The target is a GNAT family N-acetyltransferase from Vagococcus carniphilus, or possibly one domain of it. The binding site spans several strands, their neighbouring loops and one face of a helix.

Target sequence: MITTLPIEEKNNFHLVVIVEGEVVGTLMLSRTNQTTMRIEQVAISKKVQGQGLGVTLIEYAEEFSSELGFQYIFLTGRESAWSFYEKLGYQGNDVVEMNGTIRIKEFNKIIRVKEMETNG

The starting design is a 67-residue minibinder: MERIRIEVFQDDEERGRYRRVGEVDLGDDDDDPFAVRLLGVKRVSDDQLLVVVRNADGTIRPALLEF

A model of the two together, with the target as the first chain:
């Protein structure tokens, strides 16, 4: 189960996926502000790619962040991963940037439901 | 298939180490003997991240992961 942290002003978290004692995936969470968490450095072992671990890892990161009270997640997605994040409910910003020769885009998602004002 | 465990660590800058702050065992109970301690995370190239853990039996295992 997720536990509440003794609070420090620096809140980098590392998620580590383990299968039979072997680390096969990871990401980092960094607090942007009181409502927004950023996912960074998503990495998966080649040995287990294609087994849905990327989805599992992101969904757990969302659950962990939500339990800490965060409302939004931001991340930067390489073009090869845009469809993956879109399928997970992330919305890409309209601005495309370059990281070297690779096109990247910022994505965001509302991960904690709050009272909604809506006309449609 | 295999048991999947996710552990969450926070940087503990005052003590120069990582502290465990959460865990999930997606295959079984939280008594999994495969629990680890995070020793380090380091980007080693544009495409690769090195993660080092200590397993419950005390062995230290590096894992090379790809972005």
């Amino acid at each position: 189960m997720i536990t509440t942290l003794p609070i420090e002003e620096k809140n980098n978290f590392h998620l580590v996926v383990i299968v039979e004692g072997e680390v096969v995936g990871t990401l980092m969470l960094s607090r942007t502000n009181q409502t927004t968490m950023r996912i960074e450095q998503v990495a998966i072992s080649k040995k287990v790619q294609g087994q849905g671990l990327g989805v599992t890892l992101i969904e757990y990161a969302e659950e962990f962040s939500s339990e800490l009270g965060f409302q939004y997640i931001f991340l930067t997605g390489r073009e090869s991963a845009w469809s993956f994040y879109e399928k997970l409910g992330y919305q890409g910003n309209d601005v495309v940037e370059m990281n070297g020769t690779i096109r990247i885009k910022e994505f965001n998602k509302i991960i904690r439901v709050k009272e909604m004002e809506t006309n449609g | 298939m295999e048991r999947i465990r996710i552990e969450v660590f926070q940087d503990d800058e005052e003590r120069g180490r990582y502290r465990r702050v959460g865990e999930v065992d997606l295959g079984d109970d939280d008594d999994d003997p495969f629990a680890v301690r995070l020793l380090g995370v380091k980007r080693v190239s544009d495409d690769q991240l090195l993660v080092v853990v200590r397993n419950a039996d005390g062995t230290i295992r590096p894992a090379l992961l790809e972005f």

All structures and outcomes here are computed rather than measured, and may be mistaken. Each variant mutates the incumbent, the best binder so far, and is compared with it.

Binder L65 rests against target V23 through T26 and A43 through S45. What does L65->Y do?

Prediction: The modelled interaction gets weaker. Tyrosine hydrogen-bonds to the backbone of target V23 and V24 but leaves G25, T26 and I44, while binder V51 and A63 lose target V23. The ring probably fits this hollow less well than leucine.

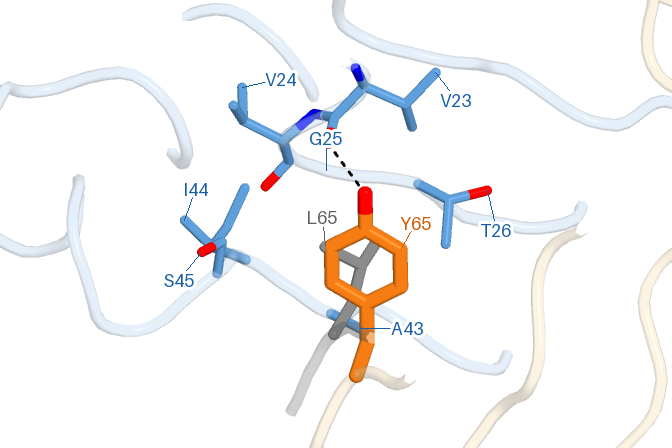
L65->Y beside target V23 through T26 and A43 through S45, with the old side chain gray, the new one orange and target residues blue. The close-ups each come from a single predicted structure, whose polar contacts are dashed; the description keeps to bonds found in a majority of the models.

Binder Y18 and L38 lie against target H14, and binder F67 against target Q41 and A43. What follows from Y18->W, L38->I and F67->L together?

Prediction: A much weaker modelled interaction results. No reliable pose emerges, so the contacts cannot explain the loss or single out a mutation.

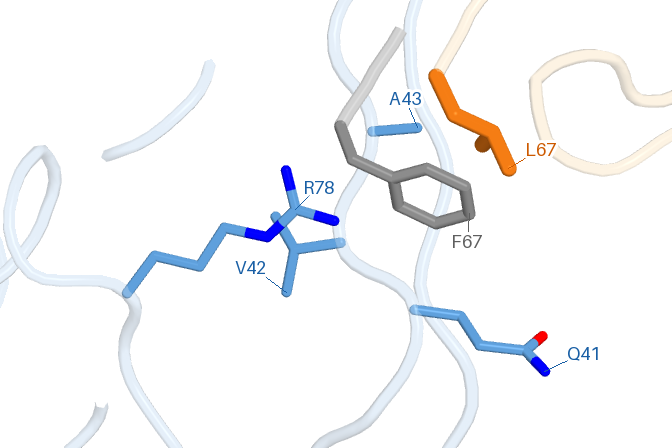
F67->L near target Q41, V42, A43 and R78.

Binder M1 only grazes target Q51. How does M1->L fare?

Prediction: The modelled interaction gets stronger, and this variant becomes the incumbent. Leucine settles against target Q51 and L53, plausibly covering more nonpolar surface, although the salt bridge from binder E66 to target K46 disappears.

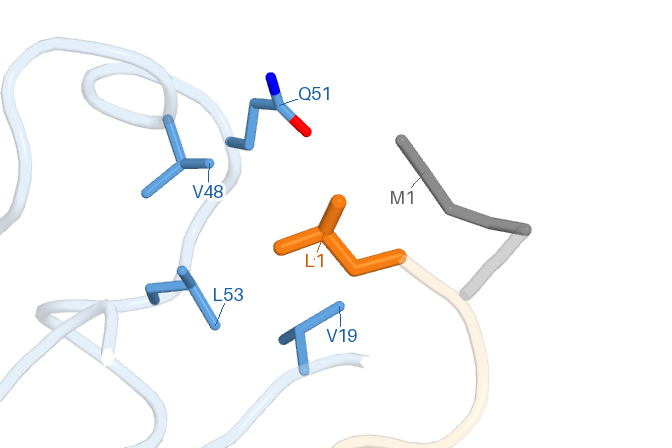
M1->L near target V19, V48, Q51 and L53, with the earlier binder superposed on the variant.

Binder A63 touches target V23. What happens with A63->V?

Prediction: The change weakens the modelled interaction. Valine still meets target V23, but binder V51 loses that contact and binder F67 loses target A43. The extra bulk may displace its neighbours.

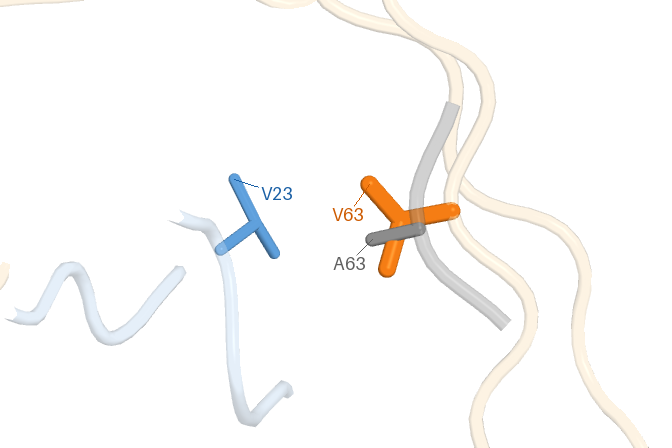
A63->V beside target V23.

In the incumbent, binder R61 just brushes target G21 and E22. Does R61->K matter?

Prediction: The modelled interaction is essentially unchanged, so arginine stays. Lysine keeps the positive charge and only skims target G21, suggesting that little is at stake in this exchange.

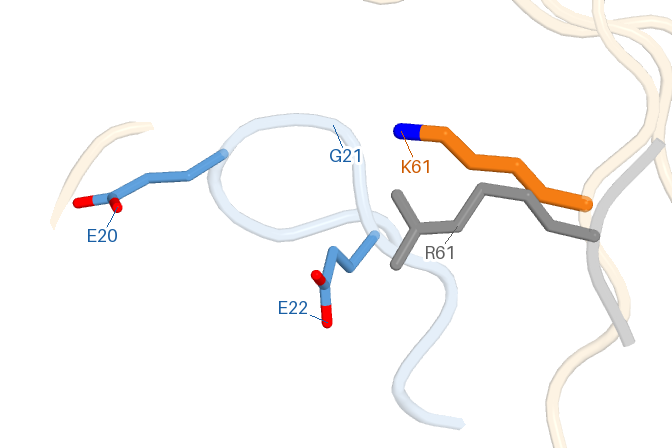
R61->K near target E20, G21 and E22.

Binder R3 grazes target I18 through E20. Binder E66 pairs its backbone with target I44 and leans on K46, while binder F67 covers target Q41 and A43. What comes of R3->G, E66->Q and F67->M?

Prediction: Together they strengthen the modelled interaction, and all three are carried forward. G3 and Q66 keep their predecessors' contacts, M67 retains only target Q41, and binder L49 now reaches Q41 too. These small shifts do not reveal which mutation helps.

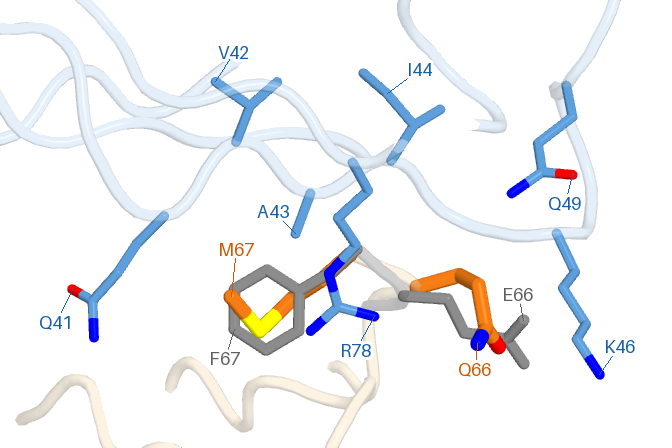
E66->Q and F67->M near target Q41 through I44, K46, Q49 and R78.

Binder E2 makes a glancing contact with target V19. Binder F9 pairs its backbone with target H14 and rests on V16. What is the effect of E2->P with F9->Y?

Prediction: The modelled interaction grows stronger, and both join the incumbent. P2 has no lasting contact, and Y9 behaves like phenylalanine. Elsewhere, binder N55 and R61 gain hydrogen bonds to the backbone of target G21, while binder L38 slips off target H14. A subtle repositioning may be responsible, but neither mutation can be credited separately.

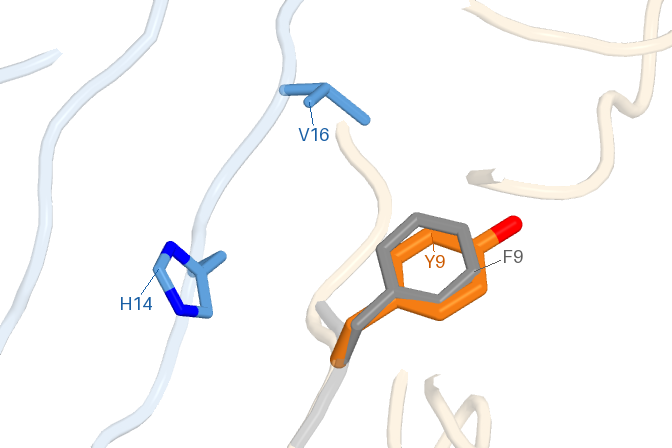
F9->Y beside target H14 and V16.

Binder F34 lies over target E20 and G21. What does F34->Y bring?

Prediction: The modelled interaction holds steady, and the incumbent remains. Tyrosine covers the same residues, so its hydroxyl appears to add nothing useful.

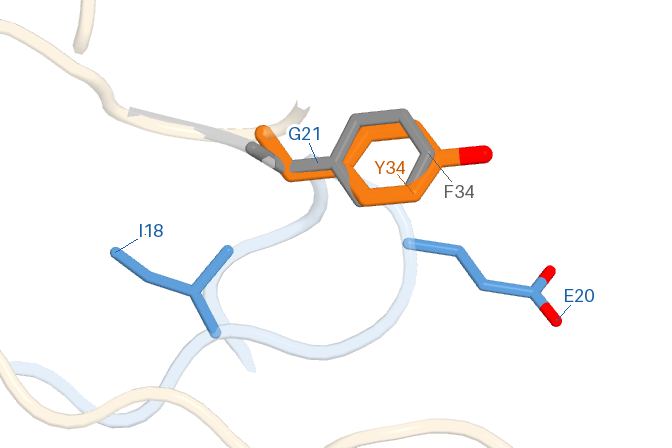
F34->Y near target I18, E20 and G21.

Binder D11 hydrogen-bonds with target N11, N12 and H14, whereas binder Q48 has no regular partner. What if D11->E and Q48->E accompany F34->Y over the target's E20 loop?

Prediction: There is no appreciable shift in the modelled interaction, and none is kept. E11 retains only its backbone bond to target N11, Y34 keeps the ring's contacts, and E48 stays uninvolved. Binder M67 gains target A43.

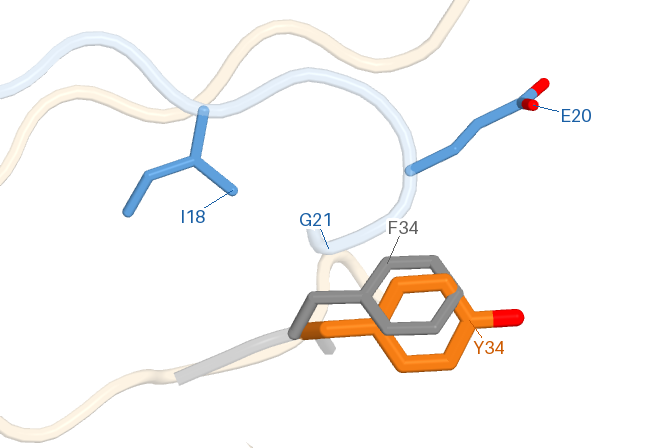
F34->Y, one of this variant's mutations, beside target I18, E20 and G21.

With the same hydrogen bonds and ring contacts in play, how do D11->E and F34->Y fare as a pair?

Prediction: Again the modelled interaction stays level. Y34 sits as before, while E11 merely grazes target N12. Aspartate's hydrogen bonds seem dispensable here, though D11 remains in the incumbent.

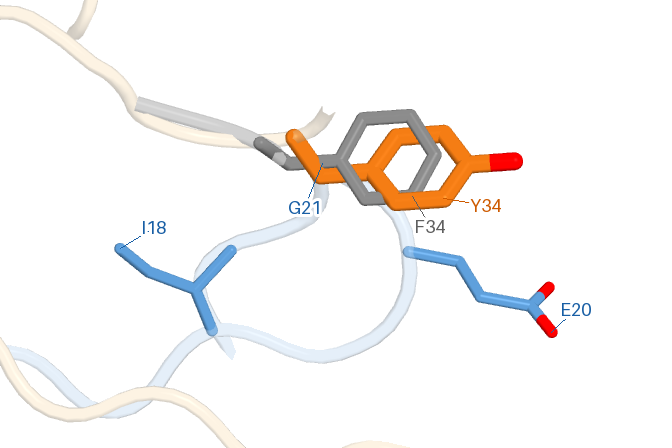
The F34->Y half of the pair, with target I18, E20 and G21.

Binder N55 hydrogen-bonds to the backbone of target G21. What does N55->R change?

Prediction: The modelled interaction is about the same, so asparagine stays. Arginine keeps the bond, lies against target G21 and forms a salt bridge with E22, but binder R61 loses its own bond to G21. Gain and loss may cancel.

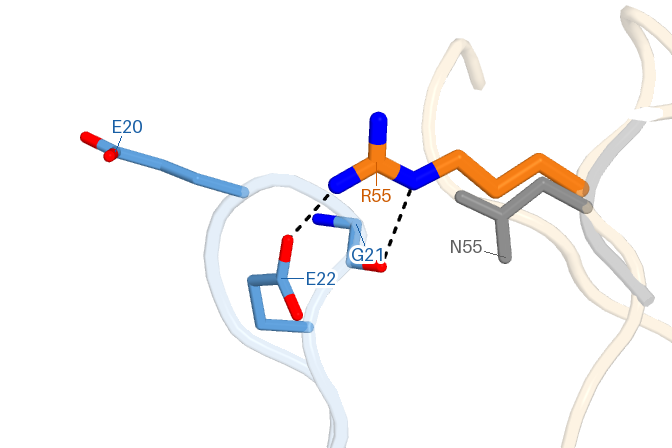
N55->R near target E20, G21 and E22.

Binder E7 pairs its backbone with target V16 and touches I18. Binder Y18 and V21 rest on target H14 and F13, respectively. Where do E7->W, Y18->T and V21->Q lead?

Prediction: The modelled interaction gets far weaker. W7 preserves the old contacts, but T18 leaves target H14, Q21 scarcely reaches F13, and binder F34 loses target E20 and G21. Stripping cover from the target's aromatic residues may contribute, although no mutation is isolated.

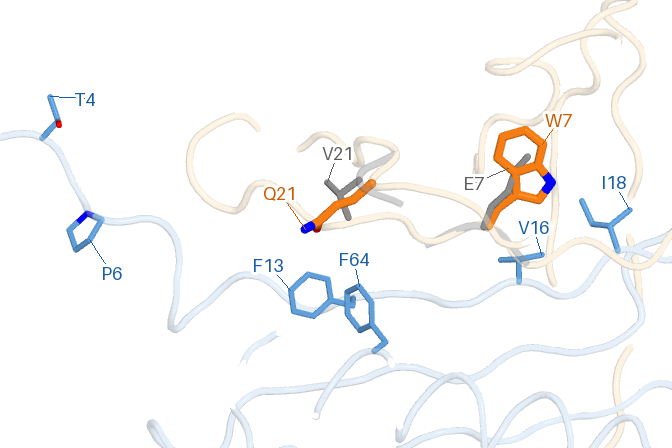
E7->W and V21->Q near target F13, V16, I18 and F64.

Binder E7 meets target V16 and I18, and binder L65 contacts target V24 through T26 and A43 through S45. What about E7->W with L65->S?

Prediction: This pair greatly weakens the modelled interaction, leaving no trustworthy pose. Small, polar serine would presumably leave leucine's hollow unfilled, but tryptophan may share the blame.

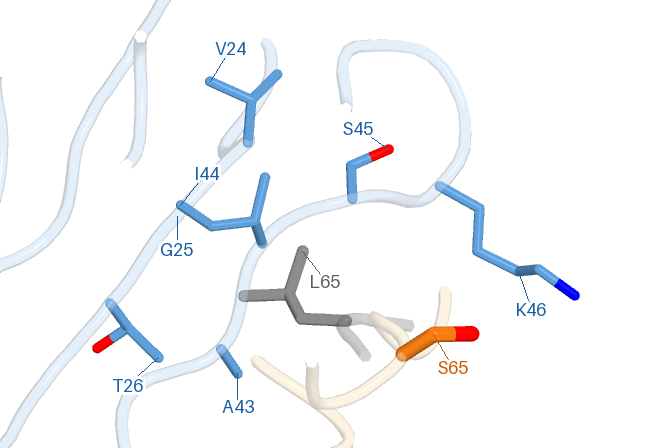
L65->S near target V24 through T26 and A43 through K46, with the variant superposed on the incumbent's pose.

Binder R19 and L26 lightly touch target P6 and T56, respectively. Binder Q66 pairs with target I44 and leans on K46. What do R19->I, L26->W and Q66->R produce?

Prediction: The modelled interaction weakens sharply. Neither I19 nor W26 holds a contact. R66 keeps the backbone pairing but brings positive charge close to target K46. Repulsion is a plausible cause, though the other mutations could also matter.

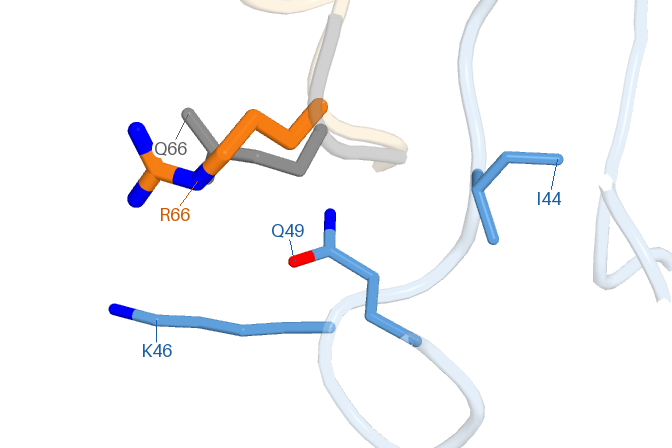
Q66->R near target I44, K46 and Q49.

Binder F34 covers target E20 and G21, and binder N55 bonds to that glycine's backbone. What happens when F34->Y and N55->R are combined?

Prediction: The modelled interaction hardly moves, and neither is adopted. Y34 keeps its contacts, and R55 again bridges to target E22 while binder R61 loses its bond to target G21. The same trade seems to recur.

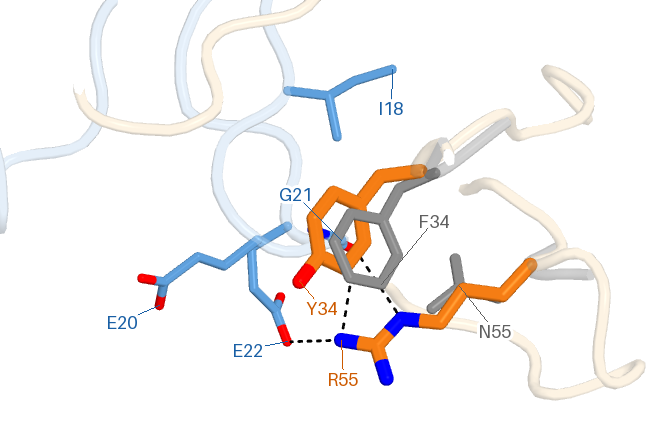
F34->Y and N55->R around target I18, E20, G21 and E22.

Binder Q66 meets target I44 and K46, and binder M67 touches target Q41. How do Q66->E and M67->Q fare alongside F34->Y at the target's E20 loop?

Prediction: The modelled interaction remains comparable, so the incumbent stands. Y34 and E66 preserve the existing contacts, with no salt bridge to target K46. Q67 exchanges target Q41 for a hydrogen bond to R78, suggesting that this end accepts polar side chains.

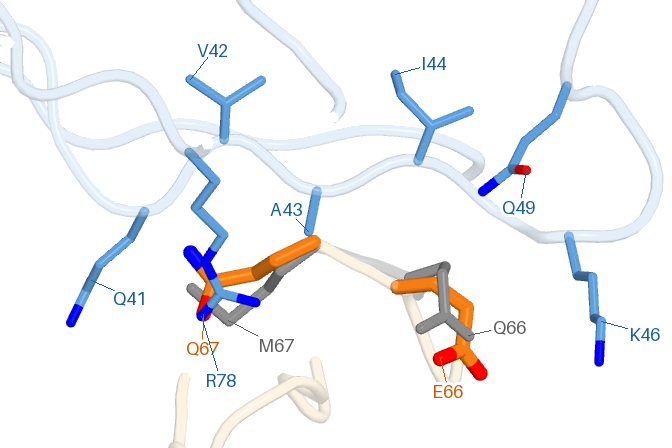
Q66->E and M67->Q near target Q41 through I44, K46, Q49 and R78.

Binder D11 bonds to target N11, N12 and H14. Binder V36 rests on target I18, and binder L38 skims target H14 and V16. What results from D11->Y, V36->I and L38->Q?

Prediction: The modelled interaction becomes much weaker. Y11 gives up the hydrogen bonds and lies against target E9, I36 leaves I18 and only brushes V16, and Q38 has no stable partner. Since glutamate at binder position 11 sheds those bonds harmlessly, tyrosine's bulk or the disturbed nonpolar packing is a likelier explanation.

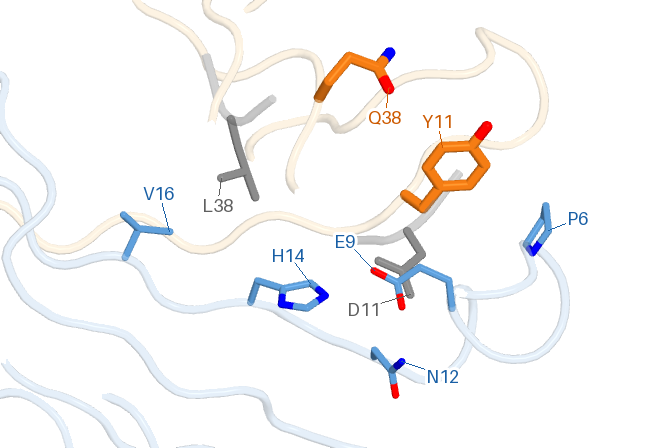
D11->Y and L38->Q near target P6, E9, N12, H14 and V16.

What does D11->E do alone, given binder D11's bonds to target N11, N12 and H14?

Prediction: It leaves the modelled interaction much as it is and is not retained. Glutamate makes only slight contact with target N12. These bonds probably contribute little, perhaps because water can satisfy the same groups.

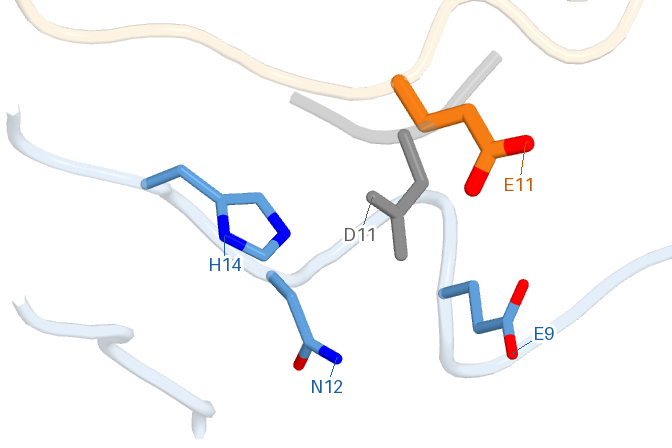
D11->E near target E9, N12 and H14.

Binder V51 touches target V23 and T26, where binder L65 also meets T26 and spans target V24, G25 and A43 through S45. What follows from V51->F and L65->I?

Prediction: A large loss of strength appears in the modelled interaction. F51 adds target V16, while I65 gains V23 but loses T26, I44 and S45. Binder L49 and V53 also lose contacts. A larger ring and altered branching may spoil a close fit, though their effects cannot be separated.

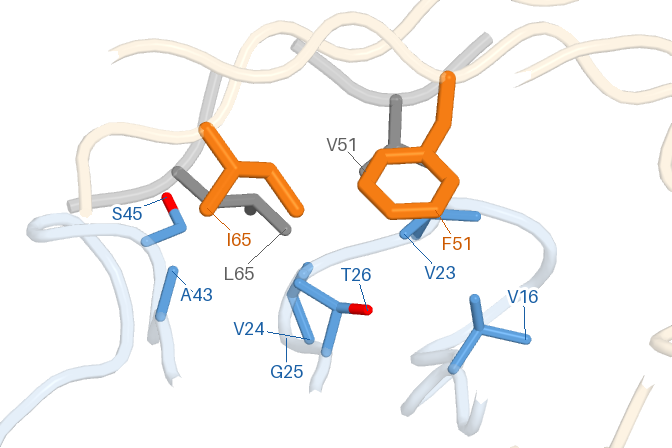
V51->F and L65->I near target V16, V23 through T26, A43 and S45.

The best design overall carries M1->L, E2->P, R3->G, F9->Y, E66->Q and F67->M. Its pose is predicted with confidence, and its modelled interaction is far stronger than the starting design's.

Final sequence: LPGIRIEVYQDDEERGRYRRVGEVDLGDDDDDPFAVRLLGVKRVSDDQLLVVVRNADGTIRPALLQM

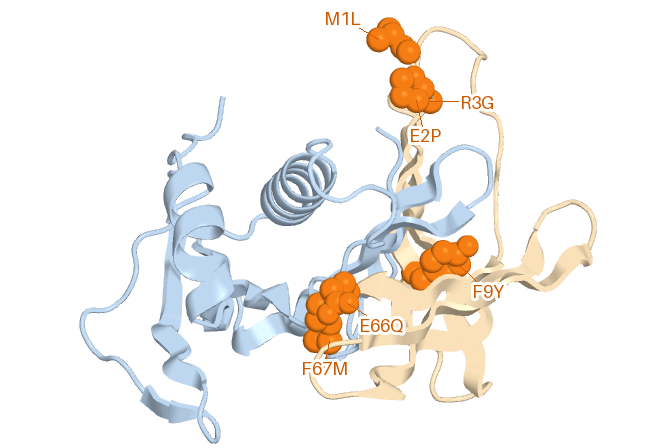
The whole final complex, with the target pale blue, the binder pale orange and side chains that differ from the start as orange spheres.

The predictions favor a binder that pairs strands with this target in two places: binder R5, E7 and Y9 with target I18, V16 and H14, and binder Q66 with target I44. Nonpolar side chains support that pairing, with binder I4, I6, V8 and V24 covering target F13, L15, L53, Y60 and F64 between them. Binder Y18, V21 and V36 lie on target H14, F13 and I18 and look worth preserving, though they are only mutated in combinations.

Around target V23 through T26 and A43, the predictions favor a close aliphatic fit: leucine at binder 65, alanine at 63 and, less certainly, valine at 51. Leucine is also preferred to methionine at binder 1, although its contacts do not persist clearly in the final model.

The edges are more permissive. Binder 34 accepts phenylalanine or tyrosine, 11 aspartate or glutamate, 55 asparagine or arginine, 61 arginine or lysine, and 66 glutamine or glutamate. The predictions argue against extra bulk near target V23 and, more tentatively, against polar replacements for packing residues or positive charge beside target K46. An added hydrogen bond or salt bridge brings no predicted gain in these variants when it displaces existing contacts.